# Side-chain changes in a nanobody designed against Hfq

The target is the bacterial RNA-binding protein Hfq.

Target sequence: MGKAINLQDMFLNQVRKEGIGVTIYLMNSVQLRGLVRGFDAFTVLLDTPGKPTQLVYKHAVASIVPSRPIGGGRGHDEHPEEHQTEE

Starting nanobody, numbered sequentially along the chain: EVQLVESGGGVVQPGGSLRLSCAASGSTFDTLAMAWYRQAPGKQRELVALIFSDGDTDSADSVKGRFTISRVNAKDTVYLQMNSLRPEDTALYYCYMYVRLGGRRRDYWGQGTLVTVSS

In silico complex, binder last:
């Protein structure tokens, strides 16, 4: 679980830190639009501004599309912690 | 602290237009998203339109094609252009901002500006 580099967590941390809006496409065709507040090994916390935070299970996710391209550079931030949540 | 002040509400006939504005003042912050909500008497407050910091927008189906949210990049100001107004658009309209201030996520609500669409 914490052994391998997790590309999902690297992506999630980048959109969280940069404040990039995302659309989460669920396996059941539901689309959730918001801002990543945090995540752990199994879940993502998604904020739809003005509404309560949603807990989204990663296994229910088909894809995550950022509203704009993720920045090119990935300096030392490319290896984030597996568990990140903003207060 | 951050304070939001709405303006631009008023009385208008069906088919008319109004432009709401909301300005933020106070502490320096990074705006993650801005939105307009509305609440009619006896109803739940509902999202009208949302704009993210990168300019991407979303809006309620009931106002698509009629209302446009926008922001001024150099200011913490958000607008709502309301066209083809209908009586059912009558509500108290609230500005909402979702920000990062001092490393923390915070949300702020305005006091509201009244829009009345009457025949």

All structures and binding effects described here come from computation rather than measurement.

Variant 1. D54N is predicted to be very harmful relative to the template, the best design so far, which at this point is the starting nanobody. Asp54 in CDR2 hydrogen-bonds to Ser67 and lies against Arg68, both in a target loop. With asparagine, the nanobody has no reliably modelled position on Hfq. The change removes a negative charge near an arginine, but it preserves size and the ability to hydrogen-bond, so the contacts do not account for so large a loss.

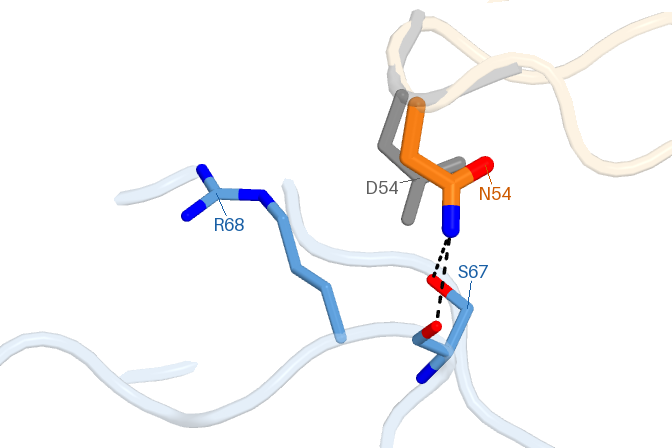
The D54N change beside target Ser67 and Arg68, with the old side chain in gray, the new one in orange and target residues in blue. In every panel, a dashed line is a polar contact in that particular model; some don't hold up in repeat predictions, and the text doesn't count them.

Variant 2. Y98H is predicted to be strongly harmful, and no dependable complex emerges. In the template, Tyr98 of CDR3 rests on target Leu35 and hydrogen-bonds to target Asp47, both strand residues. Histidine is also aromatic, but it is shorter and more polar. It probably cannot cover the leucine and reach the aspartate at the same time.

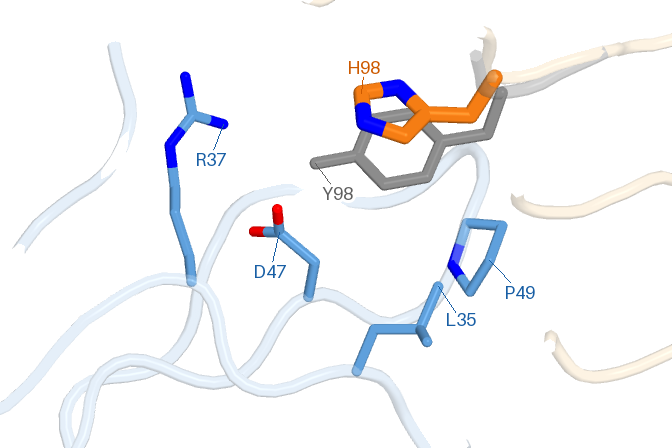
Y98H overlaid on the template's pose, with target Leu35, Arg37, Asp47 and Pro49.

Variant 3. For R104N, the predicted effect is harmful. Arg104 of CDR3 forms a salt bridge with Glu87, the last residue of the target chain. Asn104 still touches that glutamate but has no charge to pair with it, which may explain the decline. The nanobody keeps a defined position on Hfq, suggesting that this bridge supports the interface without being essential to it.

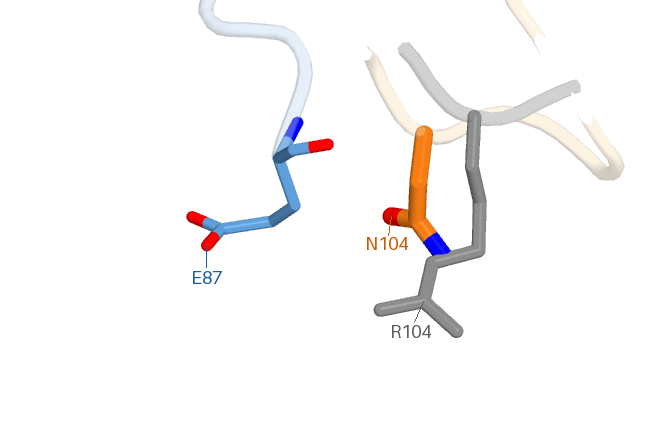
The R104N change next to target Glu87.

Variant 4. F52V is predicted to do severe harm. The ring of Phe52 in CDR2 spreads over target Gly21 and the strand segment Arg33, Gly34 and Leu35. Glycines have no side chain, so they leave exposed backbone on which a flat ring can lie closely. Valine is hydrophobic too, but is likely too short to cover this surface, and the variant cannot be placed on the target with confidence.

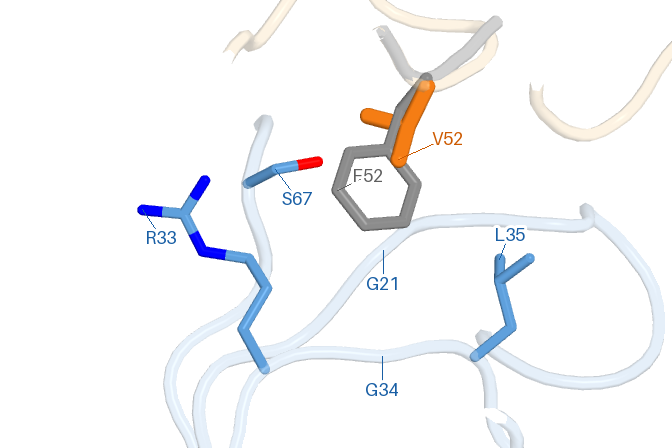
F52V superimposed on the template's pose, with target Gly21, Arg33, Gly34, Leu35 and Ser67.

Variant 5. The change R105I is expected to be very harmful. Arg105 in CDR3 has an extensive polar network on the target: hydrogen bonds to the backbone of Arg16 and Val36, salt bridges with Asp47 and Glu86, and packing against Arg37 and Glu86. Its own backbone also bonds to that of Glu87. An isoleucine side chain offers neither charge nor hydrogen-bond donors, a plausible reason why the modelled binding mode becomes uncertain.

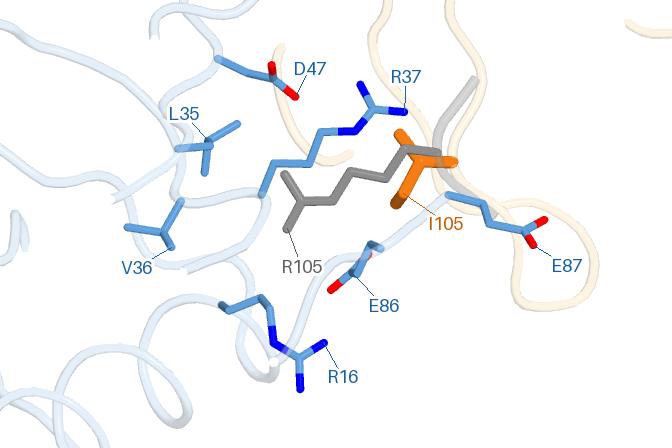
R105I placed on the template's pose, among target Arg16, Leu35, Val36, Arg37, Asp47, Glu86 and Glu87.

Variant 6. Y98E is predicted to be highly harmful and leaves the complex poorly defined. Glutamate lacks the ring with which the nanobody's Tyr98 covers target Leu35. It would also put a negative charge beside target Asp47, where the tyrosine makes a hydrogen bond. Lost packing and charge repulsion could both contribute.

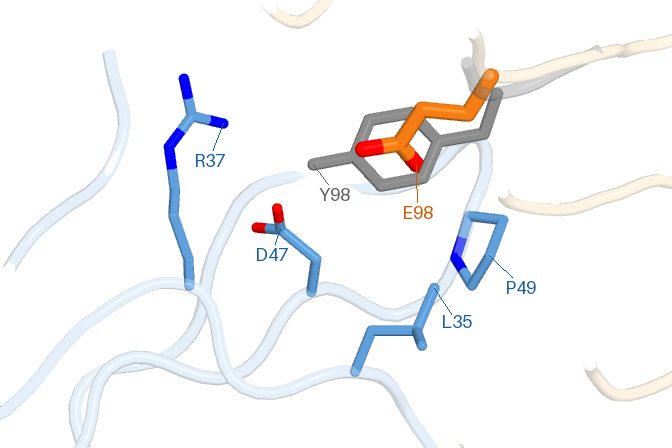
Y98E overlaid on the template's pose, near target Leu35, Arg37, Asp47 and Pro49.

Variant 7. With R105L, the prediction is again one of severe harm, with no trustworthy placement of the nanobody. Leucine branches farther from the backbone than isoleucine, yet it is equally unable to replace the bonds from Arg105 to the target's acidic groups and backbone. The shared result suggests that hydrophobic bulk of either shape is a poor match for this polar site.

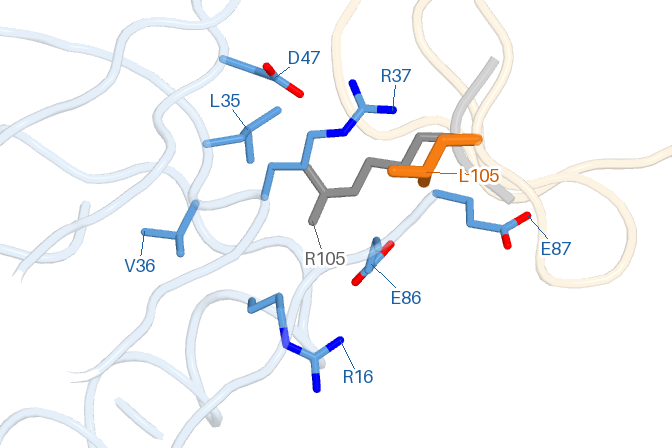
R105L superimposed on the template's pose, with target Arg16, Leu35, Val36, Arg37, Asp47, Glu86 and Glu87.

Variant 8. Y98F is predicted to be very harmful. Phenylalanine retains the ring that lies on target Leu35 and lacks only the hydroxyl, yet the binding mode is no longer reliably defined. This points to the hydrogen bond with target Asp47 as an important part of what Tyr98 supplies. Together with the histidine and glutamate results, it suggests that the position needs a donor held at the far end of a full-sized ring.

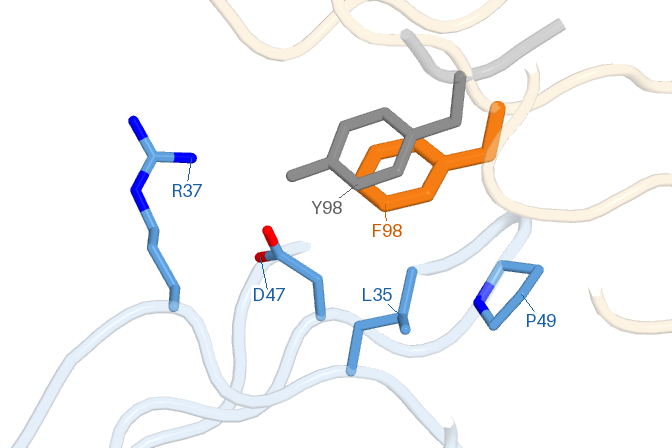
The Y98F change with target Leu35, Arg37, Asp47 and Pro49.

Variant 9. Severe harm is also predicted for R105Q, which yields no convincing complex. Unlike isoleucine and leucine, glutamine can donate hydrogen bonds, but it is neutral and shorter than arginine. It cannot reproduce the salt bridges to target Asp47 and Glu86. Polarity alone therefore seems insufficient at nanobody position 105, where length, positive charge or both appear to matter.

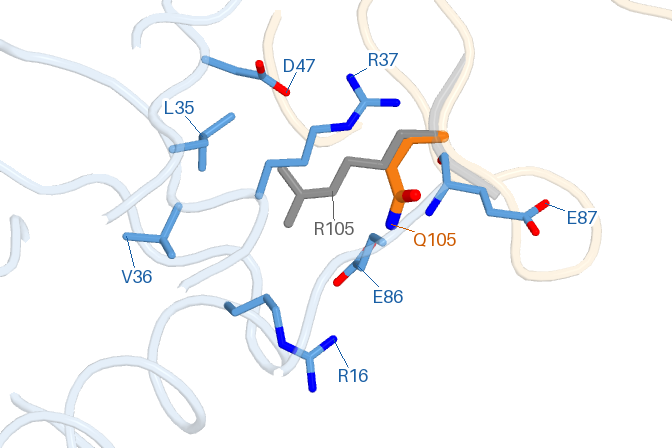
R105Q placed on the template's pose, with target Arg16, Leu35, Val36, Arg37, Asp47, Glu86 and Glu87.

Variant 10. Y96R is predicted to be strongly harmful. Tyr96 of CDR3 lies against the target loop at Pro49 and Gly50 and hydrogen-bonds to the Gly50 backbone. Arg96 instead sits near the like charge of target Arg37, and the nanobody shifts. Its Ala33 loses contact with Pro49, and its framework Tyr37 loses both a hydrogen bond to the Pro49 backbone and packing on Gly50. Framework Leu47 gains contacts with target Asp47, Pro49 and Gly50, but these apparently do not make up for the disrupted hold on the loop.

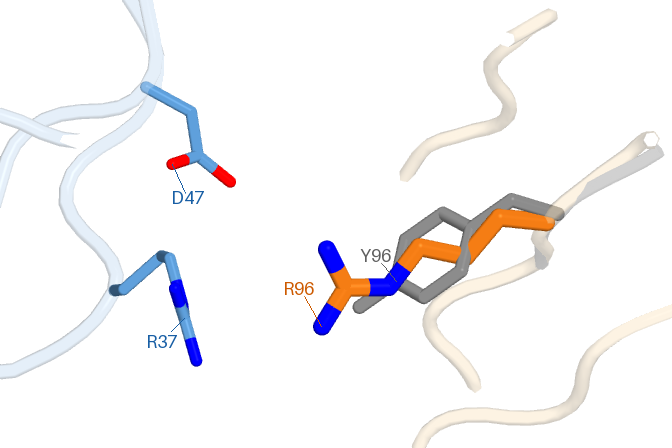
Y96R with the template nanobody laid onto the new pose, showing target Arg37 and Asp47.

Variant 11. The predicted effect of D54L is harmful, though less so than that of D54N. Leu54 keeps the contact with target Arg68 but cannot hydrogen-bond to Ser67. In CDR3, Arg100 also loses its bonds to the backbone of target Arg16 and Lys17, and Arg105 no longer rests against Glu86. Leucine thus seems to give up polar contacts without gaining anything in return. The contacts do not show why it is tolerated better than asparagine.

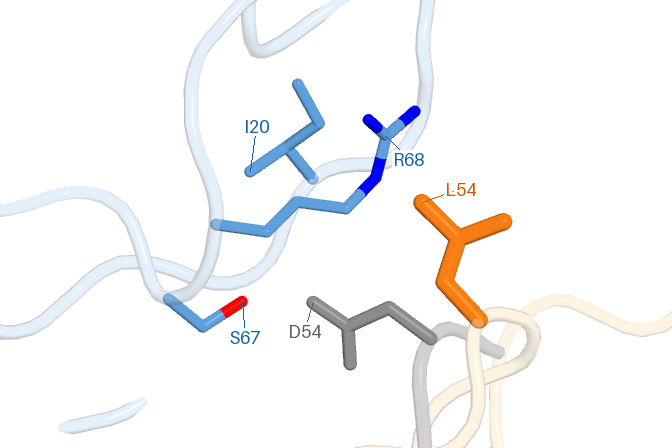
The D54L change beside target Ile20, Ser67 and Arg68.

Variant 12. A33K is expected to be highly harmful. Ala33 in CDR1 touches target Pro49, a residue also contacted by the nanobody's Tyr37, Leu50 and Tyr96. A long, charged lysine would probably crowd this closely packed spot, and no reliable arrangement of the two proteins is obtained.

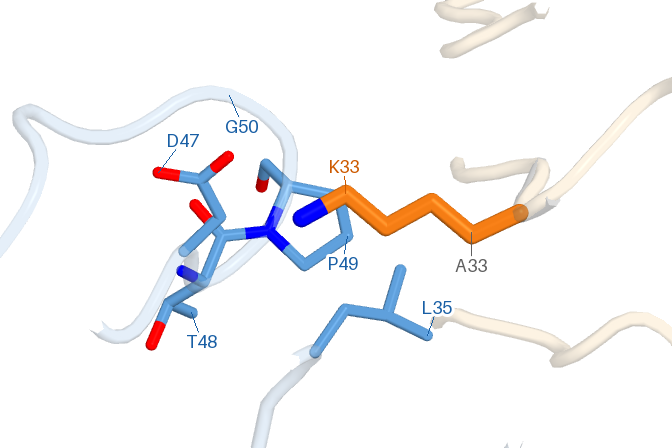
A33K overlaid on the template's pose, with target Leu35, Asp47, Thr48, Pro49 and Gly50.

Variant 13. R100Q is predicted to cause severe harm, leaving the nanobody's position uncertain. Arg100 of CDR3 hydrogen-bonds to the backbone of Arg16 and Lys17 at the end of a target helix, and forms a salt bridge with Glu86. Backbone carbonyls exposed at a helix end are good partners for a long, positively charged donor. Glutamine has less reach and no charge, and this variant does not separate the two effects.

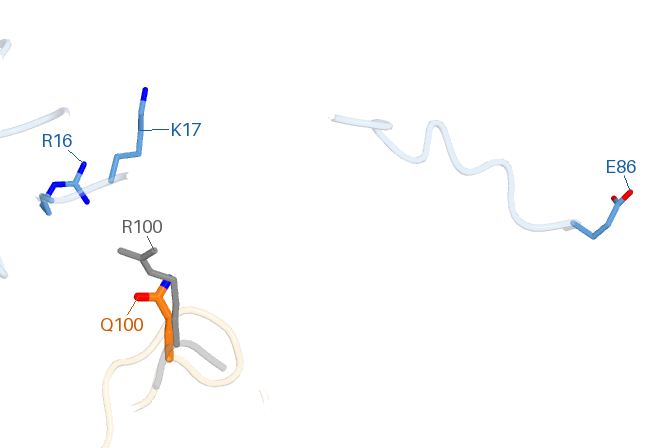
The R100Q change with target Arg16, Lys17 and Glu86.

Variant 14. For A33F, the prediction is very harmful, again without a dependable complex. An aromatic ring can in principle stack well on a proline such as target Pro49, but phenylalanine is far larger than the alanine it replaces. Since a charged and a hydrophobic replacement both fare badly, limited space is the simplest explanation at nanobody position 33.

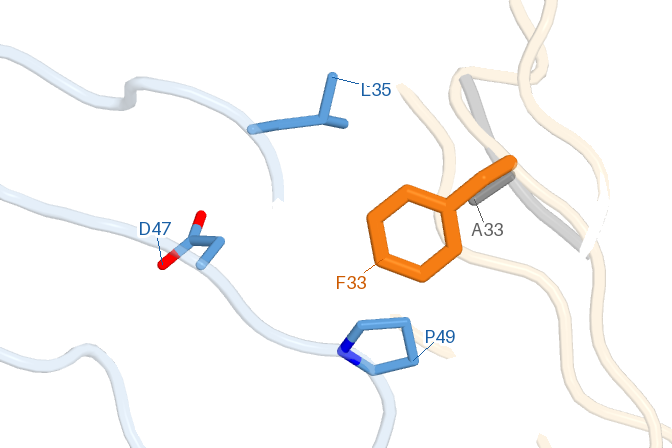
The A33F change near target Leu35, Asp47 and Pro49.

Variant 15. S53R is predicted to be helpful, and this variant becomes the template. Ser53 in CDR2 only grazes target Gly19, whereas the longer Arg53 hydrogen-bonds to the backbone of Glu18 at the end of the helix. The new bond probably accounts for the gain, which comes even though the nanobody's Arg105 loses its salt bridge with target Asp47 in this model.

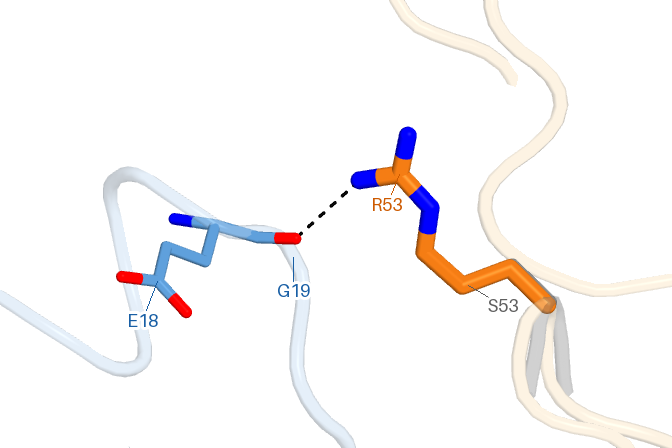
The S53R change with target Glu18 and Gly19.

Variant 16. D54Y, made on the template carrying S53R, is predicted to be very helpful and is retained. Tyr54 gives up the aspartate's bond to target Ser67 but keeps contact with Arg68, adds packing on Ile20 and hydrogen-bonds to the Glu18 backbone. Nearby, the nanobody's Leu32 gains contacts with target Gly19 and Leu35, and Phe52 now touches Pro49. In CDR3, Arg100 loses its bond to the Lys17 backbone, Arg104 its bridge to Glu87, and Arg105 its bond to the Val36 backbone. The closer fit of CDR1 and CDR2 appears to outweigh these losses. Position 54 evidently does not require a negative charge, and tyrosine may succeed by combining a broad ring with a far-reaching donor. Asparagine and leucine were tested without Arg53, however, so the comparison is not exact.

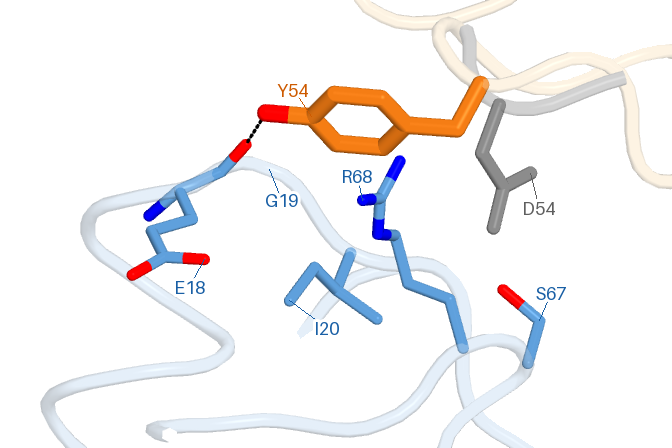
The D54Y change among target Glu18, Gly19, Ile20, Ser67 and Arg68.

The best design overall carries S53R/D54Y. It has a confidently modelled interface and is predicted to bind much better than the starting nanobody.

Final sequence: EVQLVESGGGVVQPGGSLRLSCAASGSTFDTLAMAWYRQAPGKQRELVALIFRYGDTDSADSVKGRFTISRVNAKDTVYLQMNSLRPEDTALYYCYMYVRLGGRRRDYWGQGTLVTVSS

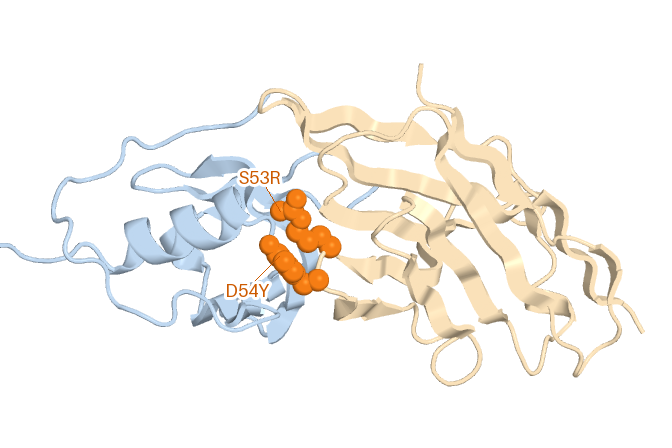
The final complex, with Hfq in pale blue, the nanobody in pale orange and the side chains changed by S53R/D54Y as orange spheres.

On this face of Hfq, the predictions favor aromatic rings at the center of the interface. Nanobody Phe52 covers the glycine-containing surface beside target Leu35, Tyr98 joins packing on Leu35 with a hydrogen bond to Asp47, and Tyr96 holds the Pro49 and Gly50 loop. Position 33, also facing that loop, is best kept small. The nanobody's Tyr37, Leu50 and Trp109 surround the same loop, and its Asp56 pairs with target Arg33, but these residues were not varied.

Around this center, the predictions favor long hydrogen-bond donors. Arg53 and Tyr54 reach the backbone of target Glu18, Arg100 reaches that of Arg16, and Arg105 in the final model pairs with Asp47 and bonds to the Lys51 backbone, despite lying near Arg37. Arginine is also preferred to asparagine at position 104, although bridges to the target's acidic tail are absent from the final design and seem less central. The changes to avoid are a small side chain at 52, asparagine or leucine at 54, bulk at 33, arginine at 96, loss of the ring or hydroxyl at 98, and shorter, neutral residues at 100 or 105.